# Fitting nanobody loops to a bacterial mannose transporter subunit

A protein surface that mixes oily and charged side chains poses an awkward chemical problem. A binder has to shield the oily parts from water without burying polar groups that then lack a partner. Here the surface belonged to subunit IIAB of the bacterial mannose-specific PTS transporter, and the binder was a nanobody.

The target sequence, possibly a single domain of the protein: MIRILIVTHGELASALKTSSKMFFGEMSDSLETIGLFPTDSPDSLQVKIKEKINEIDDGSGVLIFVDIFAGSPFNNVAIVLDELKEDHKLQCFTGVNMPLLMEALASCQTMDIESLTDHLEKVSKDTIVNLRKALDI

The starting nanobody: QVQLVESGGGLVQPGGRLRLSCAASGFTRNILLMQWYRQSPGTERELVAAIYLSGDRTDYGDSVKGRFTISRDNAKTTVYLEMNSLKPEDTATYYCSAYQSAKIYWGRGTQVTVSS

In silico complex, binder last:
Amino acid sequence: MIRILIVTHGELASALKTSSKMFFGEMSDSLETIGLFPTDSPDSLQVKIKEKINEIDDGSGVLIFVDIFAGSPFNNVAIVLDELKEDHKLQCFTGVNMPLLMEALASCQTMDIESLTDHLEKVSKDTIVNLRKALDI
Amino acid sequence: QVQLVESGGGLVQPGGRLRLSCAASGFTRNILLMQWYRQSPGTERELVAAIYLSGDRTDYGDSVKGRFTISRDNAKTTVYLEMNSLKPEDTATYYCSAYQSAKIYWGRGTQVTVSS
Repeated sequence: MIRILIVTHGELASALKTSSKMFFGEMSDSLETIGLFPTDSPDSLQVKIKEKINEIDDGSGVLIFVDIFAGSPFNNVAIVLDELKEDHKLQCFTGVNMPLLMEALASCQTMDIESLTDHLEKVSKDTIVNLRKALDI
Repeated sequence: QVQLVESGGGLVQPGGRLRLSCAASGFTRNILLMQWYRQSPGTERELVAAIYLSGDRTDYGDSVKGRFTISRDNAKTTVYLEMNSLKPEDTATYYCSAYQSAKIYWGRGTQVTVSS
């Protein structure tokens, strides 16, 4: 089963996991979360990400979500992806939101990581909608 | 091809009952949220009821709370709307919707008319 790791500034990762339980119940317990807080050392995030990937990957791969395309969550995930590329199948999306996370969670038991990545790229185009334009109001 | 087909609409007297059904087909993944909306001529569509994939969470519009019940079957491919104590202001076209893969899919609707 593809495992999912969410890495963000602050509480966002844990909040996304908690919110997803409204849709998926206990299946959301499989989500792994790491938050970067002001008191964390610069080096601790990279170590946490690497250790978590090694802990959870069963050979099917790990799909990683980060919040923004900049900053420490993004930069440390990028470093770990390059370092571990020979040992793990790793993919990463930035700009995580509920619809993108929920689509990943709905598909992680039925797709391989390459197929899941292609699918999420397509779905990501639909995850943010200008409500007034969509409803003509 | 994904499809939502509503049934069970009709003409009833005030205080009457109806049960609407919405059969979903062609969906290859679990449907995360199914909903009933309604629309009267000259108005916007309004949420009537929603049911989440887990089945534990349901939501209702204020005007129907306590009178309408949304449910889904064990296969989770059909959703129902049990409508009790119907009023003339419940007269509308009722639409089923399904949320999957960041998109909303709509049925064609079924007419409910409440009149004496």

All structures were computed and each outcome was judged by a prediction model's score for the interface, with nothing measured in a lab. A script chose the replacements and applied them to the parent sequence, meaning the best design so far. Numbering runs sequentially along each chain and follows no antibody scheme.

## The binding loops

The first trial put Y52L and S54D into the nanobody's CDR2 loop, and predicted affinity was lower. An aromatic ring became a branched hydrocarbon, and a small hydroxyl side chain became an acid. The model could not place either the starting design or this variant reliably, so contacts offered no explanation.

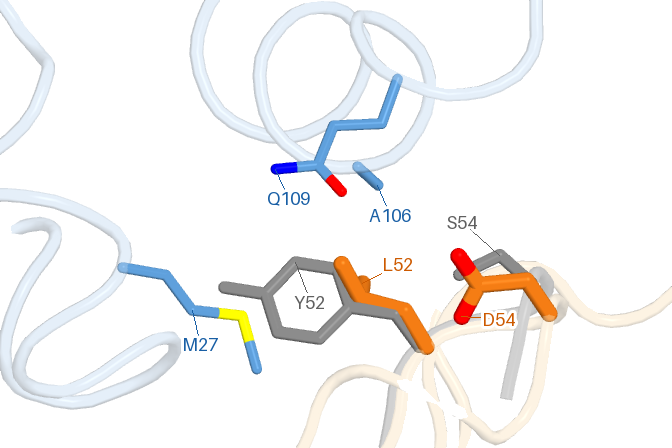
Y52L and S54D near target Met27, Ala106 and Gln109, with the old binder laid onto the new pose, old side chains gray, new ones orange and target residues blue. The close-ups each come from a single predicted structure, whose polar contacts are dashed; the text goes by what most predictions agree on, which may be fewer bonds.

Next, R29F and L32A in CDR1, together with R57E in CDR2, were predicted to diminish binding. They removed two positive charges, added a ring and an acid, and shortened a leucine. The binding position remained uncertain, and the parent sequence stayed.

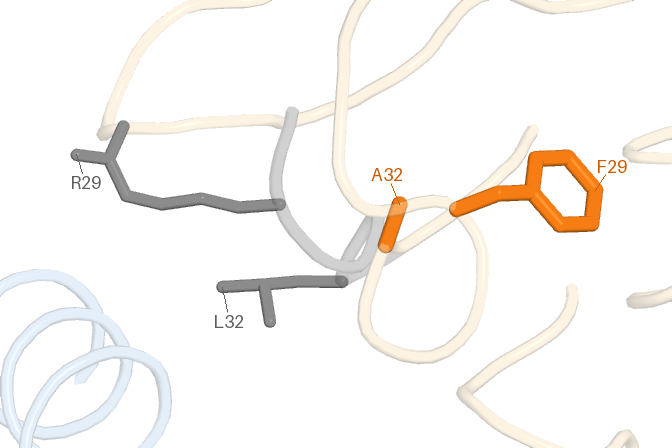
R29F and L32A, with the old binder laid onto the new pose and no target residue near enough to draw.

Pairing L53W in CDR2 with S101Y in CDR3 was inferior by the score. Large aromatic rings can bury plenty of surface, but these brought no dependable docking arrangement.

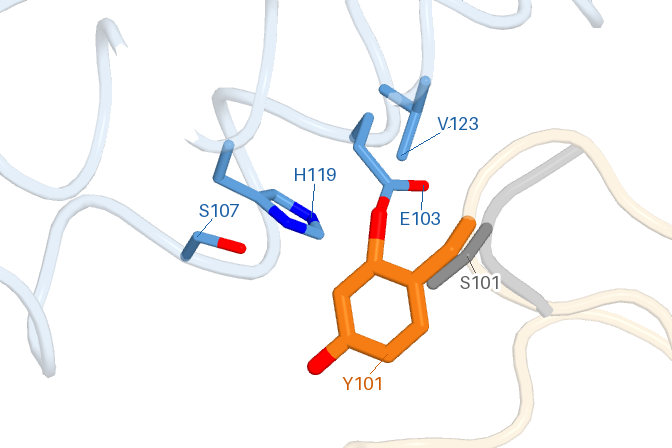
S101Y with target Glu103, Ser107, His119 and Val123.

With Y52V alone, the nanobody was less likely to bind, by the model. The CDR2 tyrosine shrank to a compact valine, but there were still no trustworthy contacts to interpret.

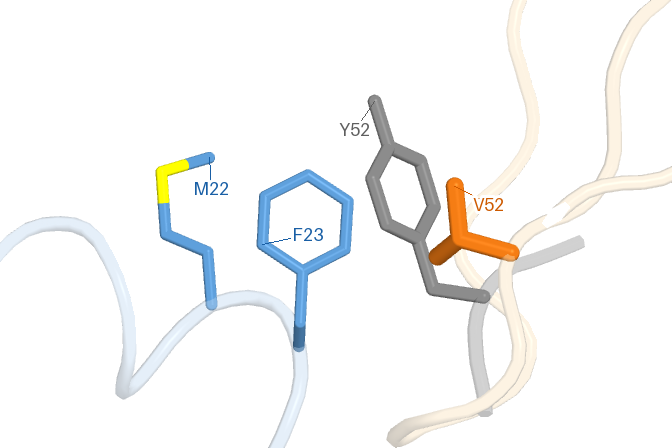
Y52V with target Met22 and Phe23.

The following trial combined N30L in CDR1 with L53V in CDR2, and the modelled interaction got stronger. The nanobody now had a defined position, with its Leu30 against target Ala106 and its Val53 against target Phe23 and Phe24. Exchanging a polar amide for leucine plausibly suited the alanine's methyl group, while valine may have fitted the rings more neatly. Neither replacement was tested alone, and both entered the parent sequence.

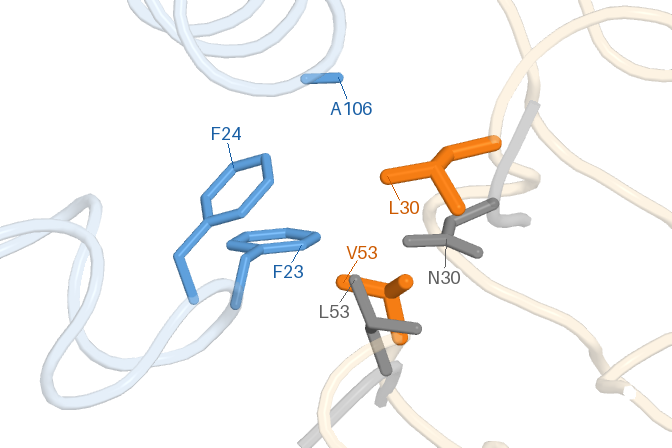
L53V and N30L with target Phe23, Phe24 and Ala106.

## CDR1, CDR3 and the target helix around Glu103

S101A in CDR3 left predicted affinity about the same. The binder's Ser101 had hydrogen-bonded to target Glu103 through both backbone and side chain. Alanine kept only the backbone bond, suggesting that the hydroxyl added little. The parent sequence retained serine.

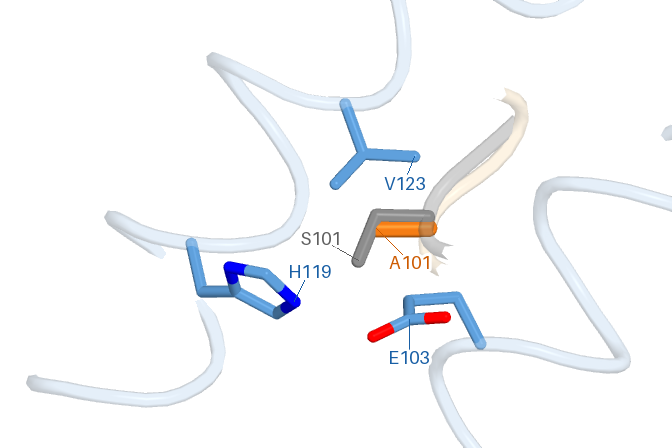
S101A with target Glu103, His119 and Val123.

One position earlier, Q100K was predicted to diminish binding. The binder's Gln100 had made no consistent contact with the target, and with lysine the model could no longer settle the complex. No specific lost contact explained this.

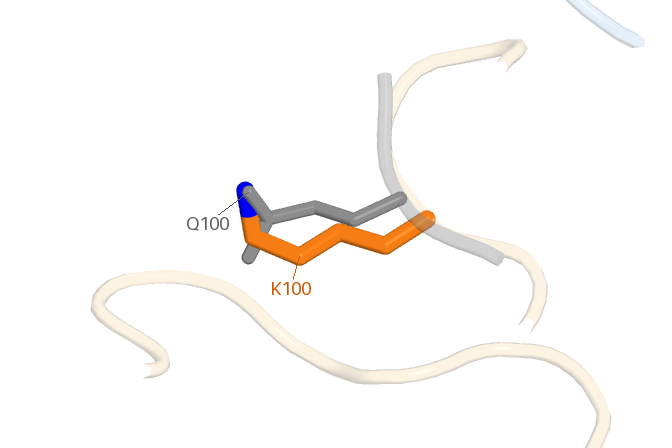
Q100K, with no target residue close enough to be shown.

Then R29G and L32I in CDR1 were tried together with Q100K, and predicted affinity was far higher. The binder's Arg29 had lain against target His119 and hydrogen-bonded to it, whereas glycine only grazed target Ala106, Ser107 and Thr110. Ile32 kept the leucine's contacts with target Phe24 and Met102 and also reached Phe23 and Ala106. Lys100 rested along target Glu103, forming a salt bridge with it and a hydrogen bond to target Ser107.

Unchanged residues responded too. The binder's Leu30 gained contact with target Met27 and a backbone-to-backbone hydrogen bond with Ala106. Binder Ser54 met target Phe24, while binder Arg57 left target Met22. Removing the long arginine at position 29 may have let the loops settle where lysine could find a partner, though the trial did not separate these effects. All three replacements were carried forward, including one that had been unfavorable alone.

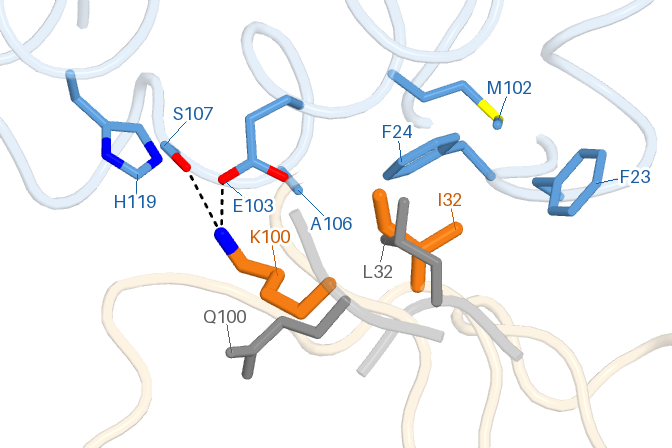
L32I and Q100K with target Phe23, Phe24, Met102, Glu103, Ala106 and Ser107.

With T28M in CDR1 and S101W in CDR3, the modelled interaction got weaker. Methionine touched target Met111, as threonine had. Tryptophan kept the backbone bond to target Glu103, lost the side-chain bond, and spread over Glu103, Met111, His119 and Val123. Binder Ile32 traded target Ala106 for Glu103, and binder Tyr52 reached target Met22. The added bulk may have disturbed the fit despite touching more surface.

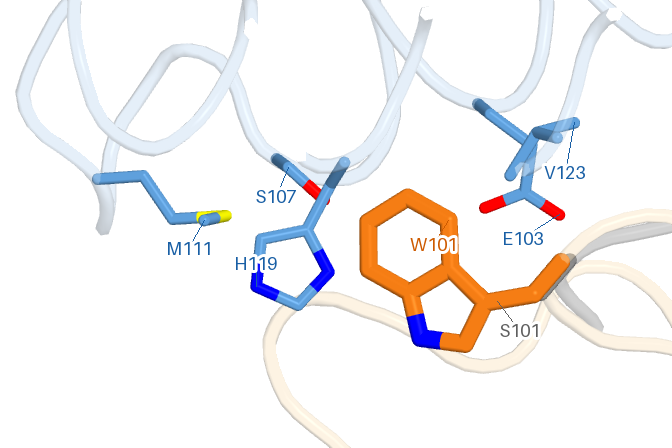
S101W with target Glu103, Ser107, Met111, His119 and Val123.

S101A, repeated on the newer parent sequence, was about level by the score. Once more the hydroxyl's bond to target Glu103 vanished while the backbone bond survived, and serine was kept.

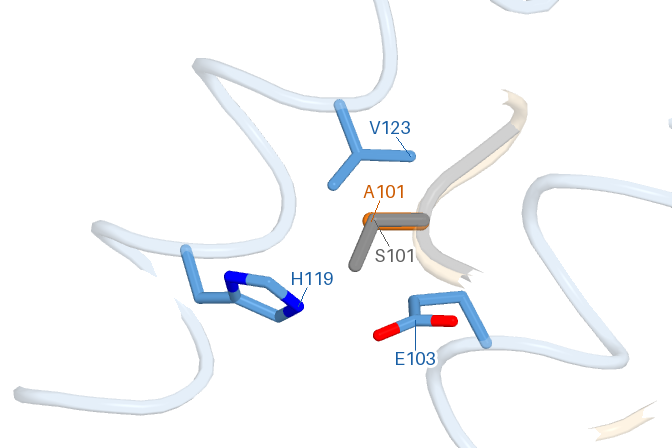
S101A in the newer parent sequence, with target Glu103, His119 and Val123.

The combination of G29E, L30F and S101D made the nanobody less likely to bind, by the model. In CDR1, Glu29 leaned on target Ser107 and Met111, while Phe30 still touched target Met27 and Ala106 but lost the backbone bond to the latter. In CDR3, Asp101 kept its backbone bond to target Glu103 but brought two negative charges close together.

Although binder Ala102 gained a backbone bond to target Glu103, Lys100 lost its bond to target Ser107 and Lys103 its salt bridge with target Asp126. Charge repulsion and a displaced CDR1 backbone were both plausible causes.

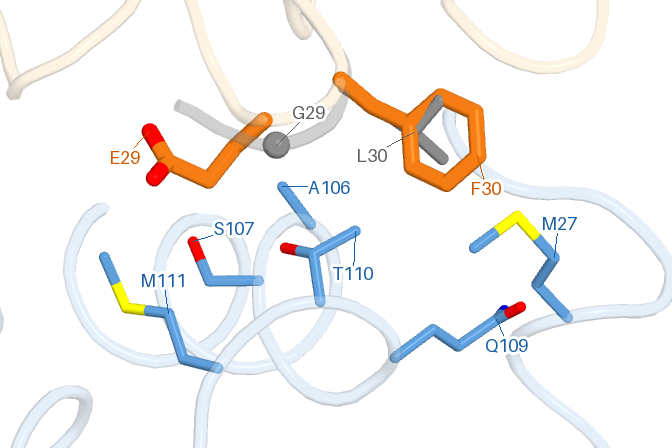
L30F and G29E with target Met27, Ala106, Ser107 and Met111.

## CDR2 and the target's Phe23 and Phe24

Y52V came up again and was predicted to boost binding. Valine contacted target Phe23 just as tyrosine had, and binder Arg57 regained its contact with target Met22. The smaller side chain may have let CDR2 sit more snugly. Since the same replacement had been unfavorable in the starting design, its benefit apparently depended on the intervening changes. It joined the parent sequence.

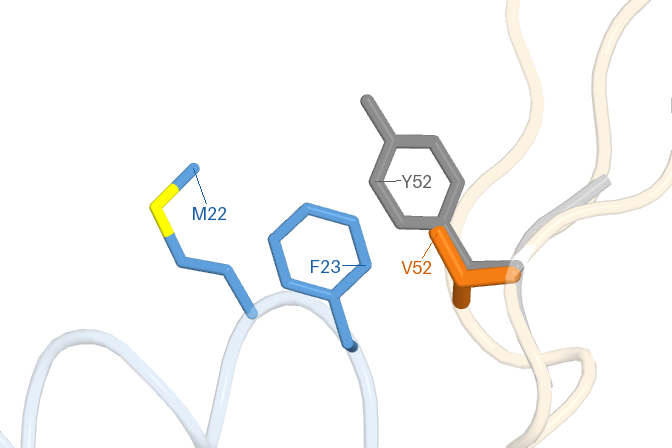
Y52V in the newer parent sequence, with target Met22 and Phe23.

Further along the loop, S54N was inferior by the score. The binder's Ser54 had hydrogen-bonded to the backbone of target Phe23 through both its own backbone and its hydroxyl. Asparagine still touched target Phe24 and bonded to that residue's backbone, but the bonds to Phe23 were gone. Serine's short reach probably suited this close approach of the two chains.

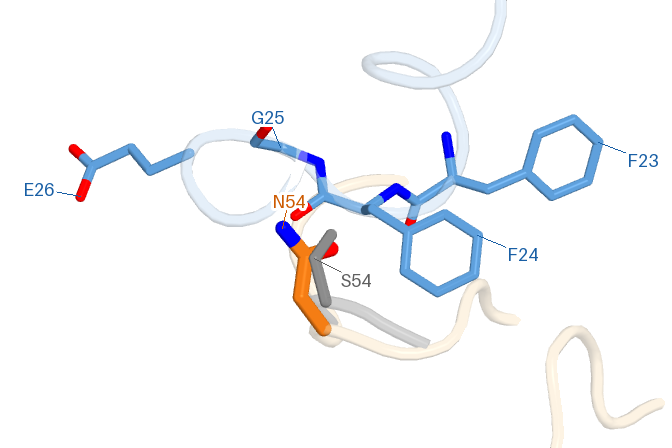
S54N with target Phe23, Phe24, Gly25 and Glu26.

## CDR3 and the target's Asp126

After K103H, the modelled interaction was essentially unchanged. The binder lysine's salt bridge with target Asp126 gave way to a hydrogen bond and close contact from histidine. These seemed a fair substitute, though the parent sequence kept lysine.

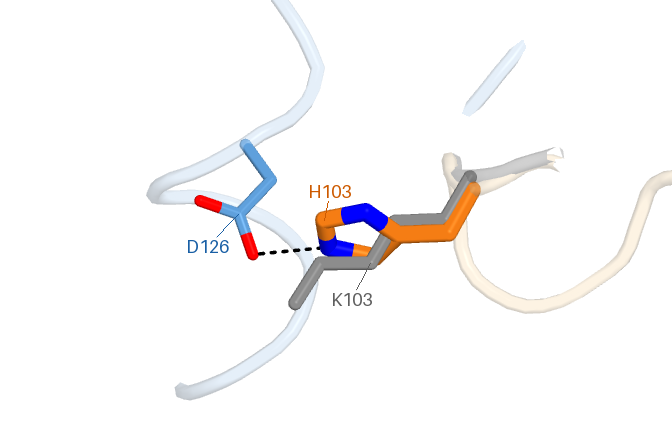
K103H with target Asp126.

Its neighbor was replaced in A102R, and predicted affinity was far lower. The binder's Ala102 had nestled against target Asp126 and Thr127. Arginine kept those contacts, reached target Pro99 and Val123, and hydrogen-bonded to the Asp126 backbone. However, binder Lys103 lost its salt bridge, Thr28 lost target Met111, and Val53 lost target Phe23. Losses across all three loops suggested that making room for arginine shifted the whole nanobody.

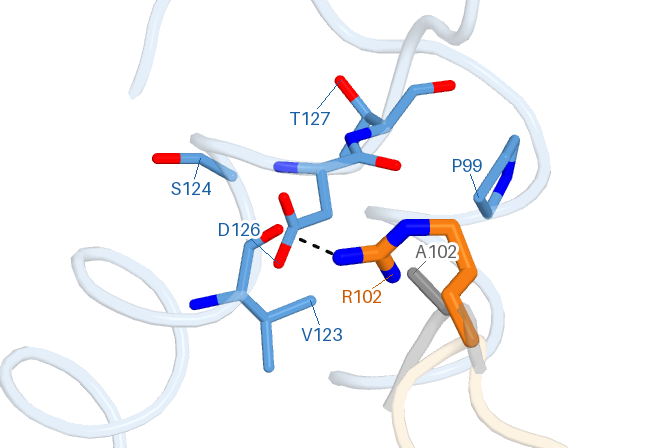
A102R with target Pro99, Val123, Ser124, Asp126 and Thr127.

## The whole interface

The best design carried R29G, N30L, L32I, Y52V, L53V and Q100K. It was far superior to the start by the score, and its interface was predicted with confidence.

Its sequence: QVQLVESGGGLVQPGGRLRLSCAASGFTGLIILMQWYRQSPGTERELVAAIVVSGDRTDYGDSVKGRFTISRDNAKTTVYLEMNSLKPEDTATYYCSAYKSAKIYWGRGTQVTVSS

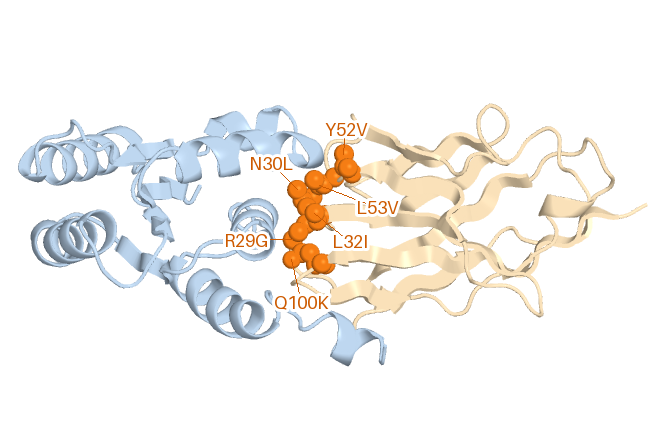
The final complex, with the target pale blue, the binder pale orange and side chains that differ from the start as orange spheres.

The predictions favored aliphatic side chains over the target's oily patch of Phe23, Phe24, Met27, Met102 and Ala106. The binder supplied Leu30, Ile32, Val52 and Val53, with glycine at 29, while its Thr28 and Arg57 touched target Met111 and Met22 respectively. Backbone hydrogen bonds came from binder positions 30, 54 and 101. Serine was preferred to asparagine at 54, and serine or alanine served at 101.

Facing the target's acids, the model favored Lys100 against Glu103, though only alongside the CDR1 replacements, and accepted lysine or histidine at binder position 103 against Asp126. Between them, a small alanine at 102 fared far better than arginine. By these predictions, that arginine was the clearest thing to avoid. Aromatic rings at binder positions 30, 53 or 101 and an acid beside target Glu103 also looked unfavorable, although each was tested only in combination with other replacements.